Student: A tryptophan in one of the target's loops lies against the binder's CDR2. The target is a carboxypeptidase-like regulatory domain-containing protein from Hymenobacter, possibly just one domain of it, and the binder is a nanobody.

Target sequence: MSPSMSQMNTFLLLLALVLSLGTAHGQPTRILTGRLLDDRLEVVPRANIYARDTILIGTTDLEGYFKLDVPVTTTTLHFTAIGYEVTTLKLSRECVNLEVLLLLASTHDFMSVRRVNRQEFKRFKHLPQLYQQAYEKGLFKSRAPCASPFFTNWVPRPANR

Starting nanobody: QVQLVESGGGLVQPGGRLRLSCAASGFDFMFANMQWYRQSPGTERELVAAISSNGGRIDYGDSVKGRFTISRDNAKTTVYLEMNSLKPEDTATYYCSAKFPTTNYWGRGTQVTVSS

Tutor: That tryptophan is W154, numbering sequentially along each chain rather than by an antibody scheme. All structures and binding outcomes here are computed, not measured. Each variant is built on the current lead and compared with it.

Student: Does the binder change I58V help or harm binding?

Tutor: Neither, really, in the prediction. This CDR2 isoleucine has no steady target contact, and valine only grazes target M111, so there seems little to gain or lose. The starting design remains the lead.

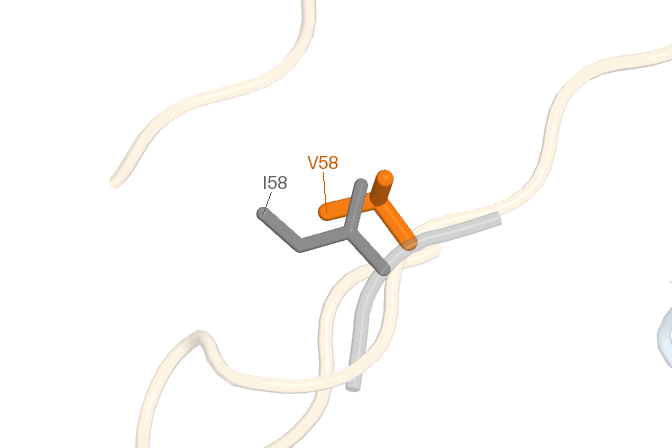
I58V has no target residue near enough to draw; close-ups show old side chains in gray, new ones in orange and target residues in blue. Throughout, dashed lines are the polar contacts of just the one model drawn; the discussion ignores those that don't recur across predictions.

Student: Do R57L, F100S and N104D together give the target a stronger partner?

Tutor: No, an equivalent one is predicted. In CDR2, leucine 57 keeps target W154 but loses arginine's salt bridges to E85 and E120. In CDR3, serine 100 gives up the ring's contact with target Y50 and T54, while aspartate 104 stays against P156. The pose shifts and binder D28 finds new hydrogen-bond partners, which may offset the losses. None is kept.

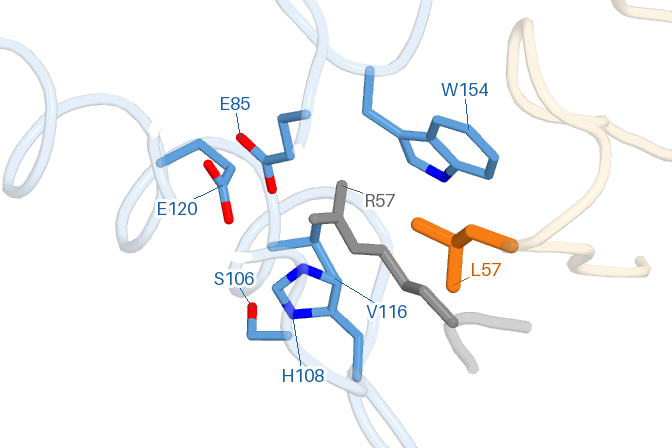
R57L is shown with target residues including E85, V116, E120 and W154.

Student: Do I51Y, R57F and Y105K make the binder stickier?

Tutor: No, it is predicted to be less sticky, and the complex cannot be placed reliably. Binder I51 originally just brushes target W154, and Y105 brushes D53 and T54. Phenylalanine cannot make R57's salt bridges, but the previous variant tolerates losing those, so the cause is unresolved.

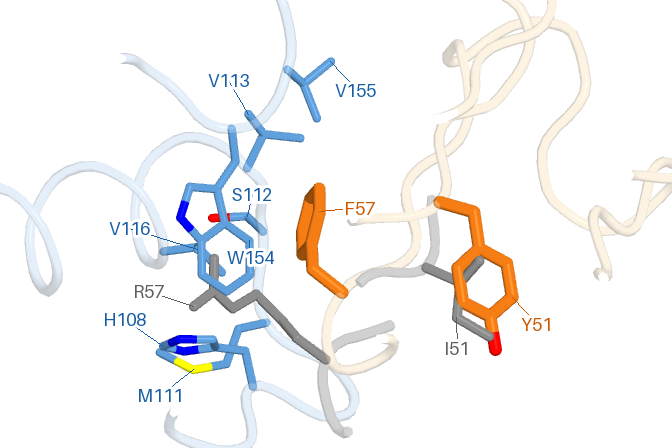
R57F and I51Y are shown with target residues including V113, V116 and W154.

Student: Is Y105F a help or a harm?

Tutor: Neither, by the prediction. Without its hydroxyl, this CDR3 ring goes from skimming target D53 and T54 to resting on T54. The hydroxyl seems dispensable, and the lead is unchanged.

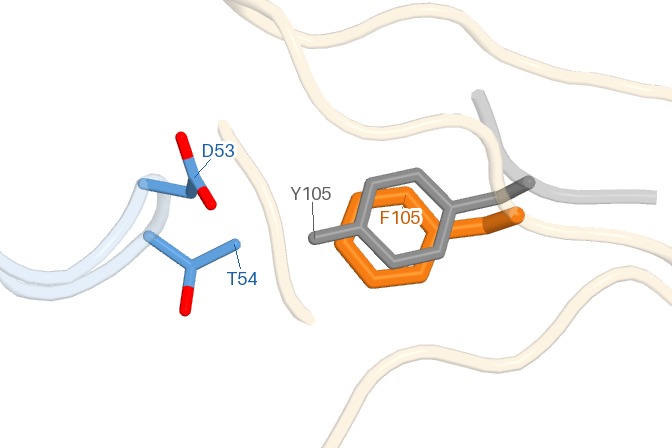
Y105F is shown with target D53 and T54.

Student: Does F100W make a stronger partner?

Tutor: Yes, a stronger one is predicted, and it becomes the current lead. Like phenylalanine, tryptophan lies against target Y50 and T54, and its broader ring may cover them better. Binder F31 also gains contact with target N48, and binder N54 with G83, so some benefit may be indirect.

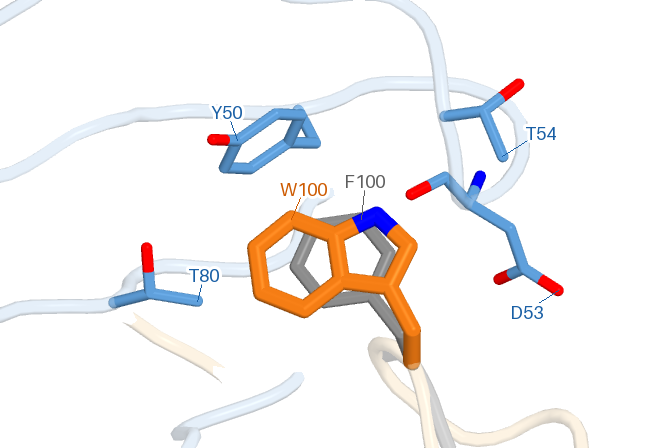
F100W is shown with target Y50, D53, T54 and T80.

Student: Is the binder stickier with T103E?

Tutor: No, less sticky in the model, with no dependable pose. This CDR3 threonine hydrogen-bonds to target D53. Glutamate removes the donor and would bring a negative charge near that aspartate, a plausible reason for the loss. Threonine stays.

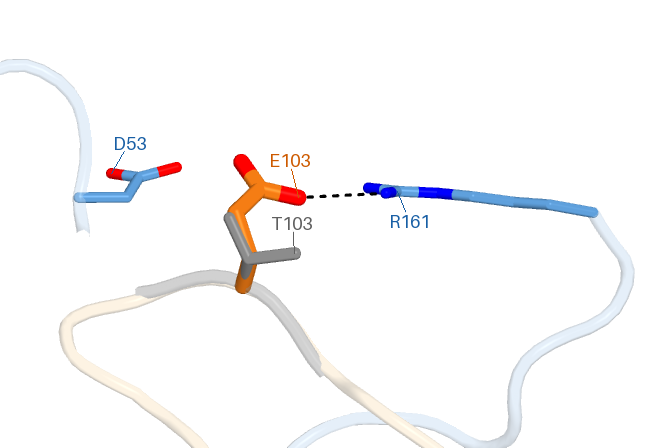
T103E is shown with target D53 and R161.

Student: Do F31V, D59S and P101L help or harm?

Tutor: They are predicted to help greatly, and all enter the current lead. In CDR1, valine 31 keeps target T80, A81 and I82 but lets go of N48. In CDR2, serine 59 stays against W154 and adds a hydrogen bond to the M111 backbone, while binder G56 forms a backbone-to-backbone bond with target H108. In CDR3, leucine 101 trades proline's contact with D53 for Y50 and V86, keeping H78, a patch that should suit a greasy side chain. No single change can be given the credit.

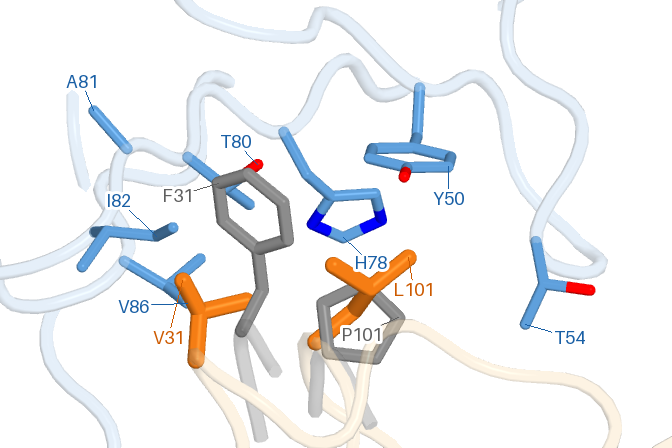
P101L and F31V are shown with target residues including Y50, H78, T80, I82 and V86.

Student: Does the target get a stronger partner from N104L?

Tutor: Yes, the prediction is stronger, and the lead takes it on. Asparagine at this CDR3 position touches target P156, whereas leucine spans P156 and P158. Proline rings offer a nonpolar surface, which probably favors leucine over an amide. Binder K99 and W106 also gain contact with those prolines.

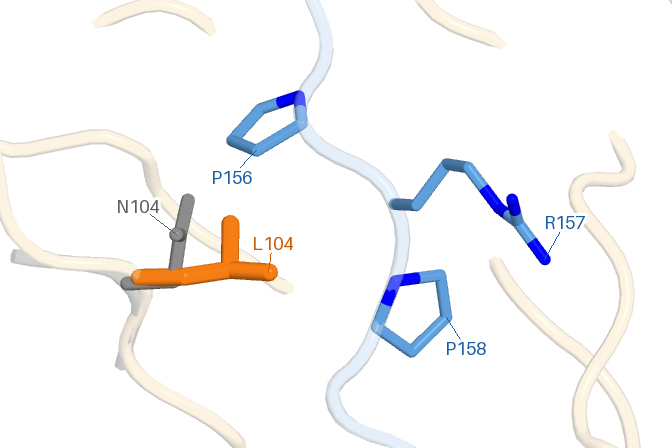
N104L is shown with target P156, R157 and P158.

Student: Does S59R make it stickier?

Tutor: No, it is modelled as far less sticky. Arginine keeps target W154 and reaches V113, but serine's hydrogen bond to the M111 backbone is gone. A long, charged side chain apparently cannot replace that short polar link, so serine stays.

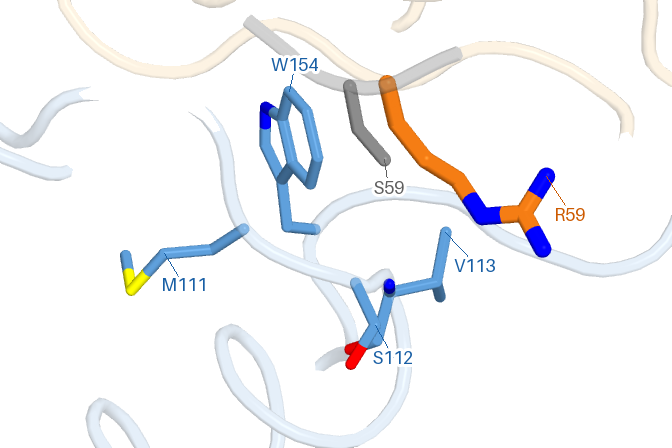
S59R is shown with target M111, S112, V113 and W154.

Student: Does the binder's N54K help or harm?

Tutor: It harms predicted binding. This CDR2 asparagine sits against target A105 and hydrogen-bonds to the S106 backbone. Lysine loses those contacts and touches G83 instead. The compact amide seems better matched to this loop, and it remains.

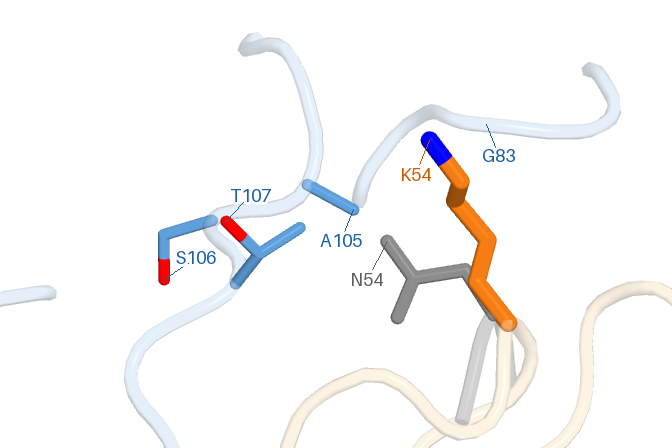
N54K is shown with target G83, A105, S106 and T107.

Student: Would F27D make a stronger partner?

Tutor: No, a far weaker one is expected, so it is dropped. This CDR1 phenylalanine has no steady target contact, and aspartate only skims target T54, so direct contacts don't explain it. However, binder V31 loses target T80 and A81, and binder T102 loses T88. The ring may support the binder's loops from within.

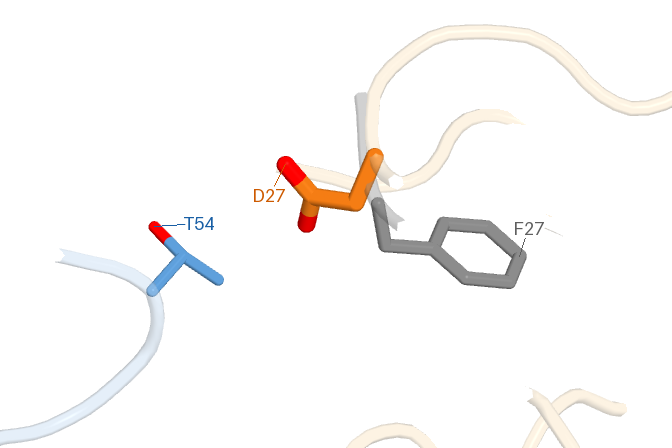
F27D is shown with target T54.

Student: Is S59I any stickier?

Tutor: No, less sticky in the prediction, and the lead stands. Isoleucine touches target V116 and W154 but cannot hydrogen-bond to M111 through its side chain, and the backbone bond between binder G56 and target H108 also disappears. As with arginine, other contacts don't seem to repay the lost hydrogen bonding.

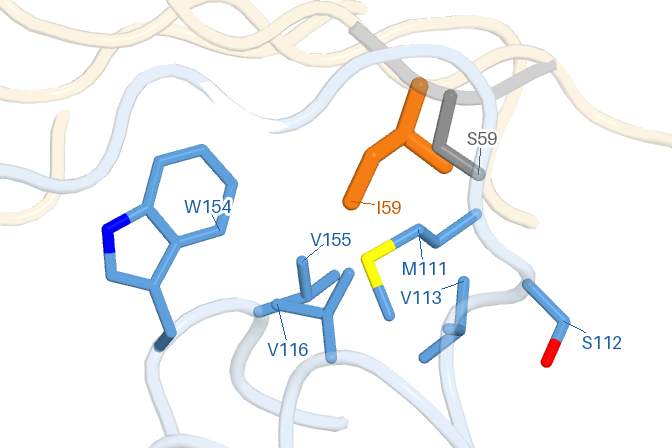
S59I is shown with target residues including M111, V116 and W154.

Student: Do N33Y, S59R and L104R together help or harm?

Tutor: They harm predicted binding greatly, leaving no trustworthy pose. In the lead, CDR1's N33 touches target W154, S59 bonds to M111, and L104 covers P156 and P158. Tyrosine adds bulk beside the tryptophan, and arginine 104 would put charge by the prolines. S59R is already costly alone, so the others' share is unknown. None is kept.

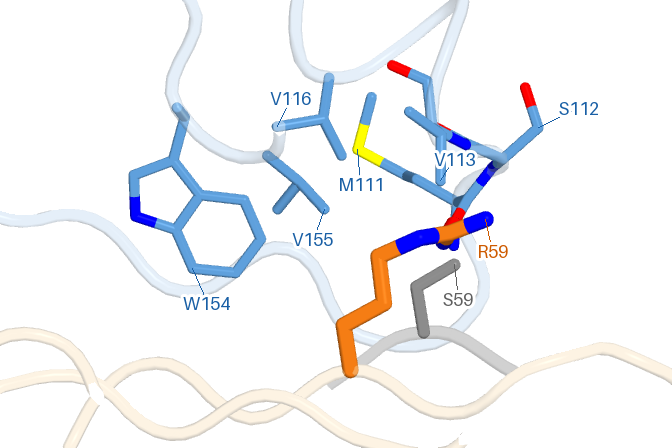
S59R, from this combined variant, is shown with target residues including M111, V113 and W154.

Student: Does the binder's A50Y give a stronger partner?

Tutor: No, a much weaker one is computed, so alanine stays. Either residue at this CDR2 position touches target W154. With tyrosine, though, binder S59 loses W154, R57 loses its hydrogen bond to target S106, and W100 loses target T54. The large ring probably crowds the tryptophan and displaces its neighbors.

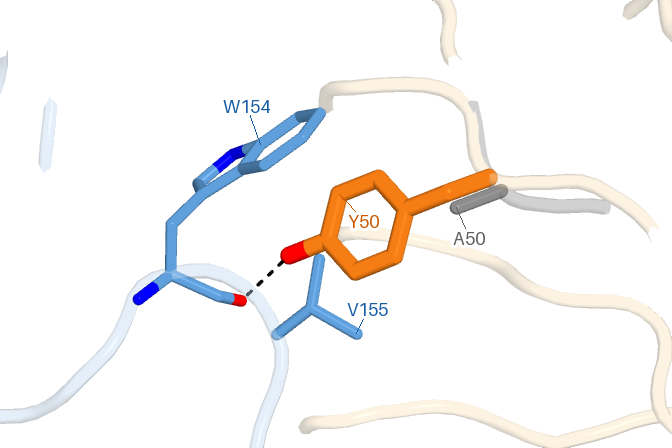
Binder A50Y is shown with target W154 and V155.

Student: Does L101H make the binder stickier?

Tutor: No, it is predicted to be far less sticky, and leucine is retained. Histidine keeps leucine's contacts with target Y50 and H78, touches V86 and D53, and hydrogen-bonds to the D53 backbone. Those contacts don't account for the loss. Burying a polar ring in this patch may cost more than the new bond returns.

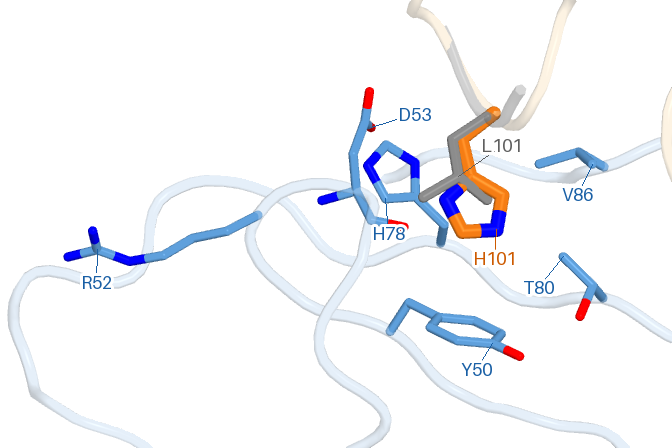
L101H is shown with target residues including Y50, D53, H78 and V86.

Student: Do F27L, D28L and L104I help or harm?

Tutor: Together they do large harm to predicted binding. Position 27 still has no steady target contact. Leucine 28 leans on target Y50, which aspartate only brushes in the lead, and isoleucine 104 keeps P156 but loses P158. Binder V31 also slips off target A81 and I82. That echoes F27D and may reflect a disturbed CDR1, though no change is isolated here.

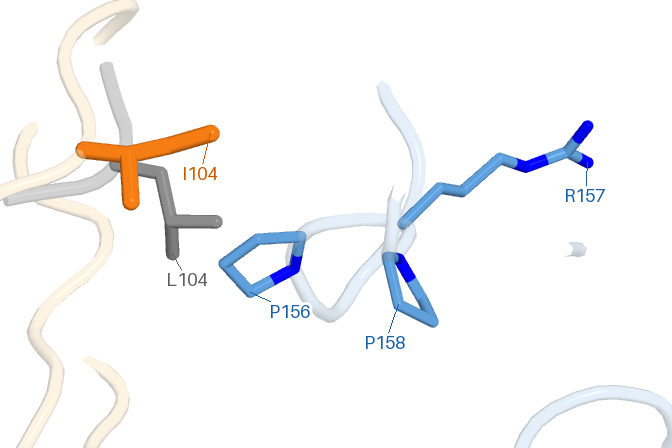
L104I is shown with target P156, R157 and P158.

Student: Which design comes out best overall?

Tutor: The one carrying F31V, D59S, F100W, P101L and N104L. It is predicted to bind far better than the start, with a confidently modelled interface.

Final nanobody: QVQLVESGGGLVQPGGRLRLSCAASGFDFMVANMQWYRQSPGTERELVAAISSNGGRISYGDSVKGRFTISRDNAKTTVYLEMNSLKPEDTATYYCSAKWLTTLYWGRGTQVTVSS

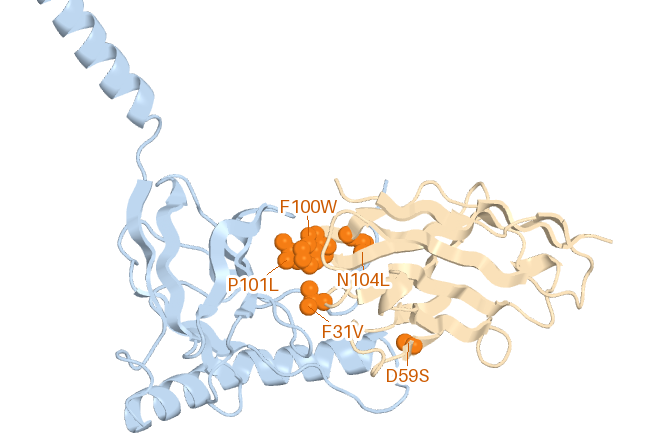
The whole final complex is shown with the target in pale blue, the binder in pale orange and side chains that differ from the start as orange spheres.

Student: So what does this target want from a binder?

Tutor: The predictions favor room around target W154, which is cradled by binder N33, A50, S52, R57 and S59, with position 50 kept small. Along the target loop from A105 to M111, they favor compact polar side chains that bond to backbone, namely binder N54 and S59.

Elsewhere they favor hydrophobic cover: binder W100 and L101 over target Y50, T54 and H78, and binder L104 across P156 and P158. Binder V31 fits against target T80, A81 and I82, though it is never tested alone, and F27 is worth keeping despite having no steady contact.

They argue against bulk at binder positions 50 and 59, lysine at 54, histidine at 101, and an acid at 27 or at 103, near target D53.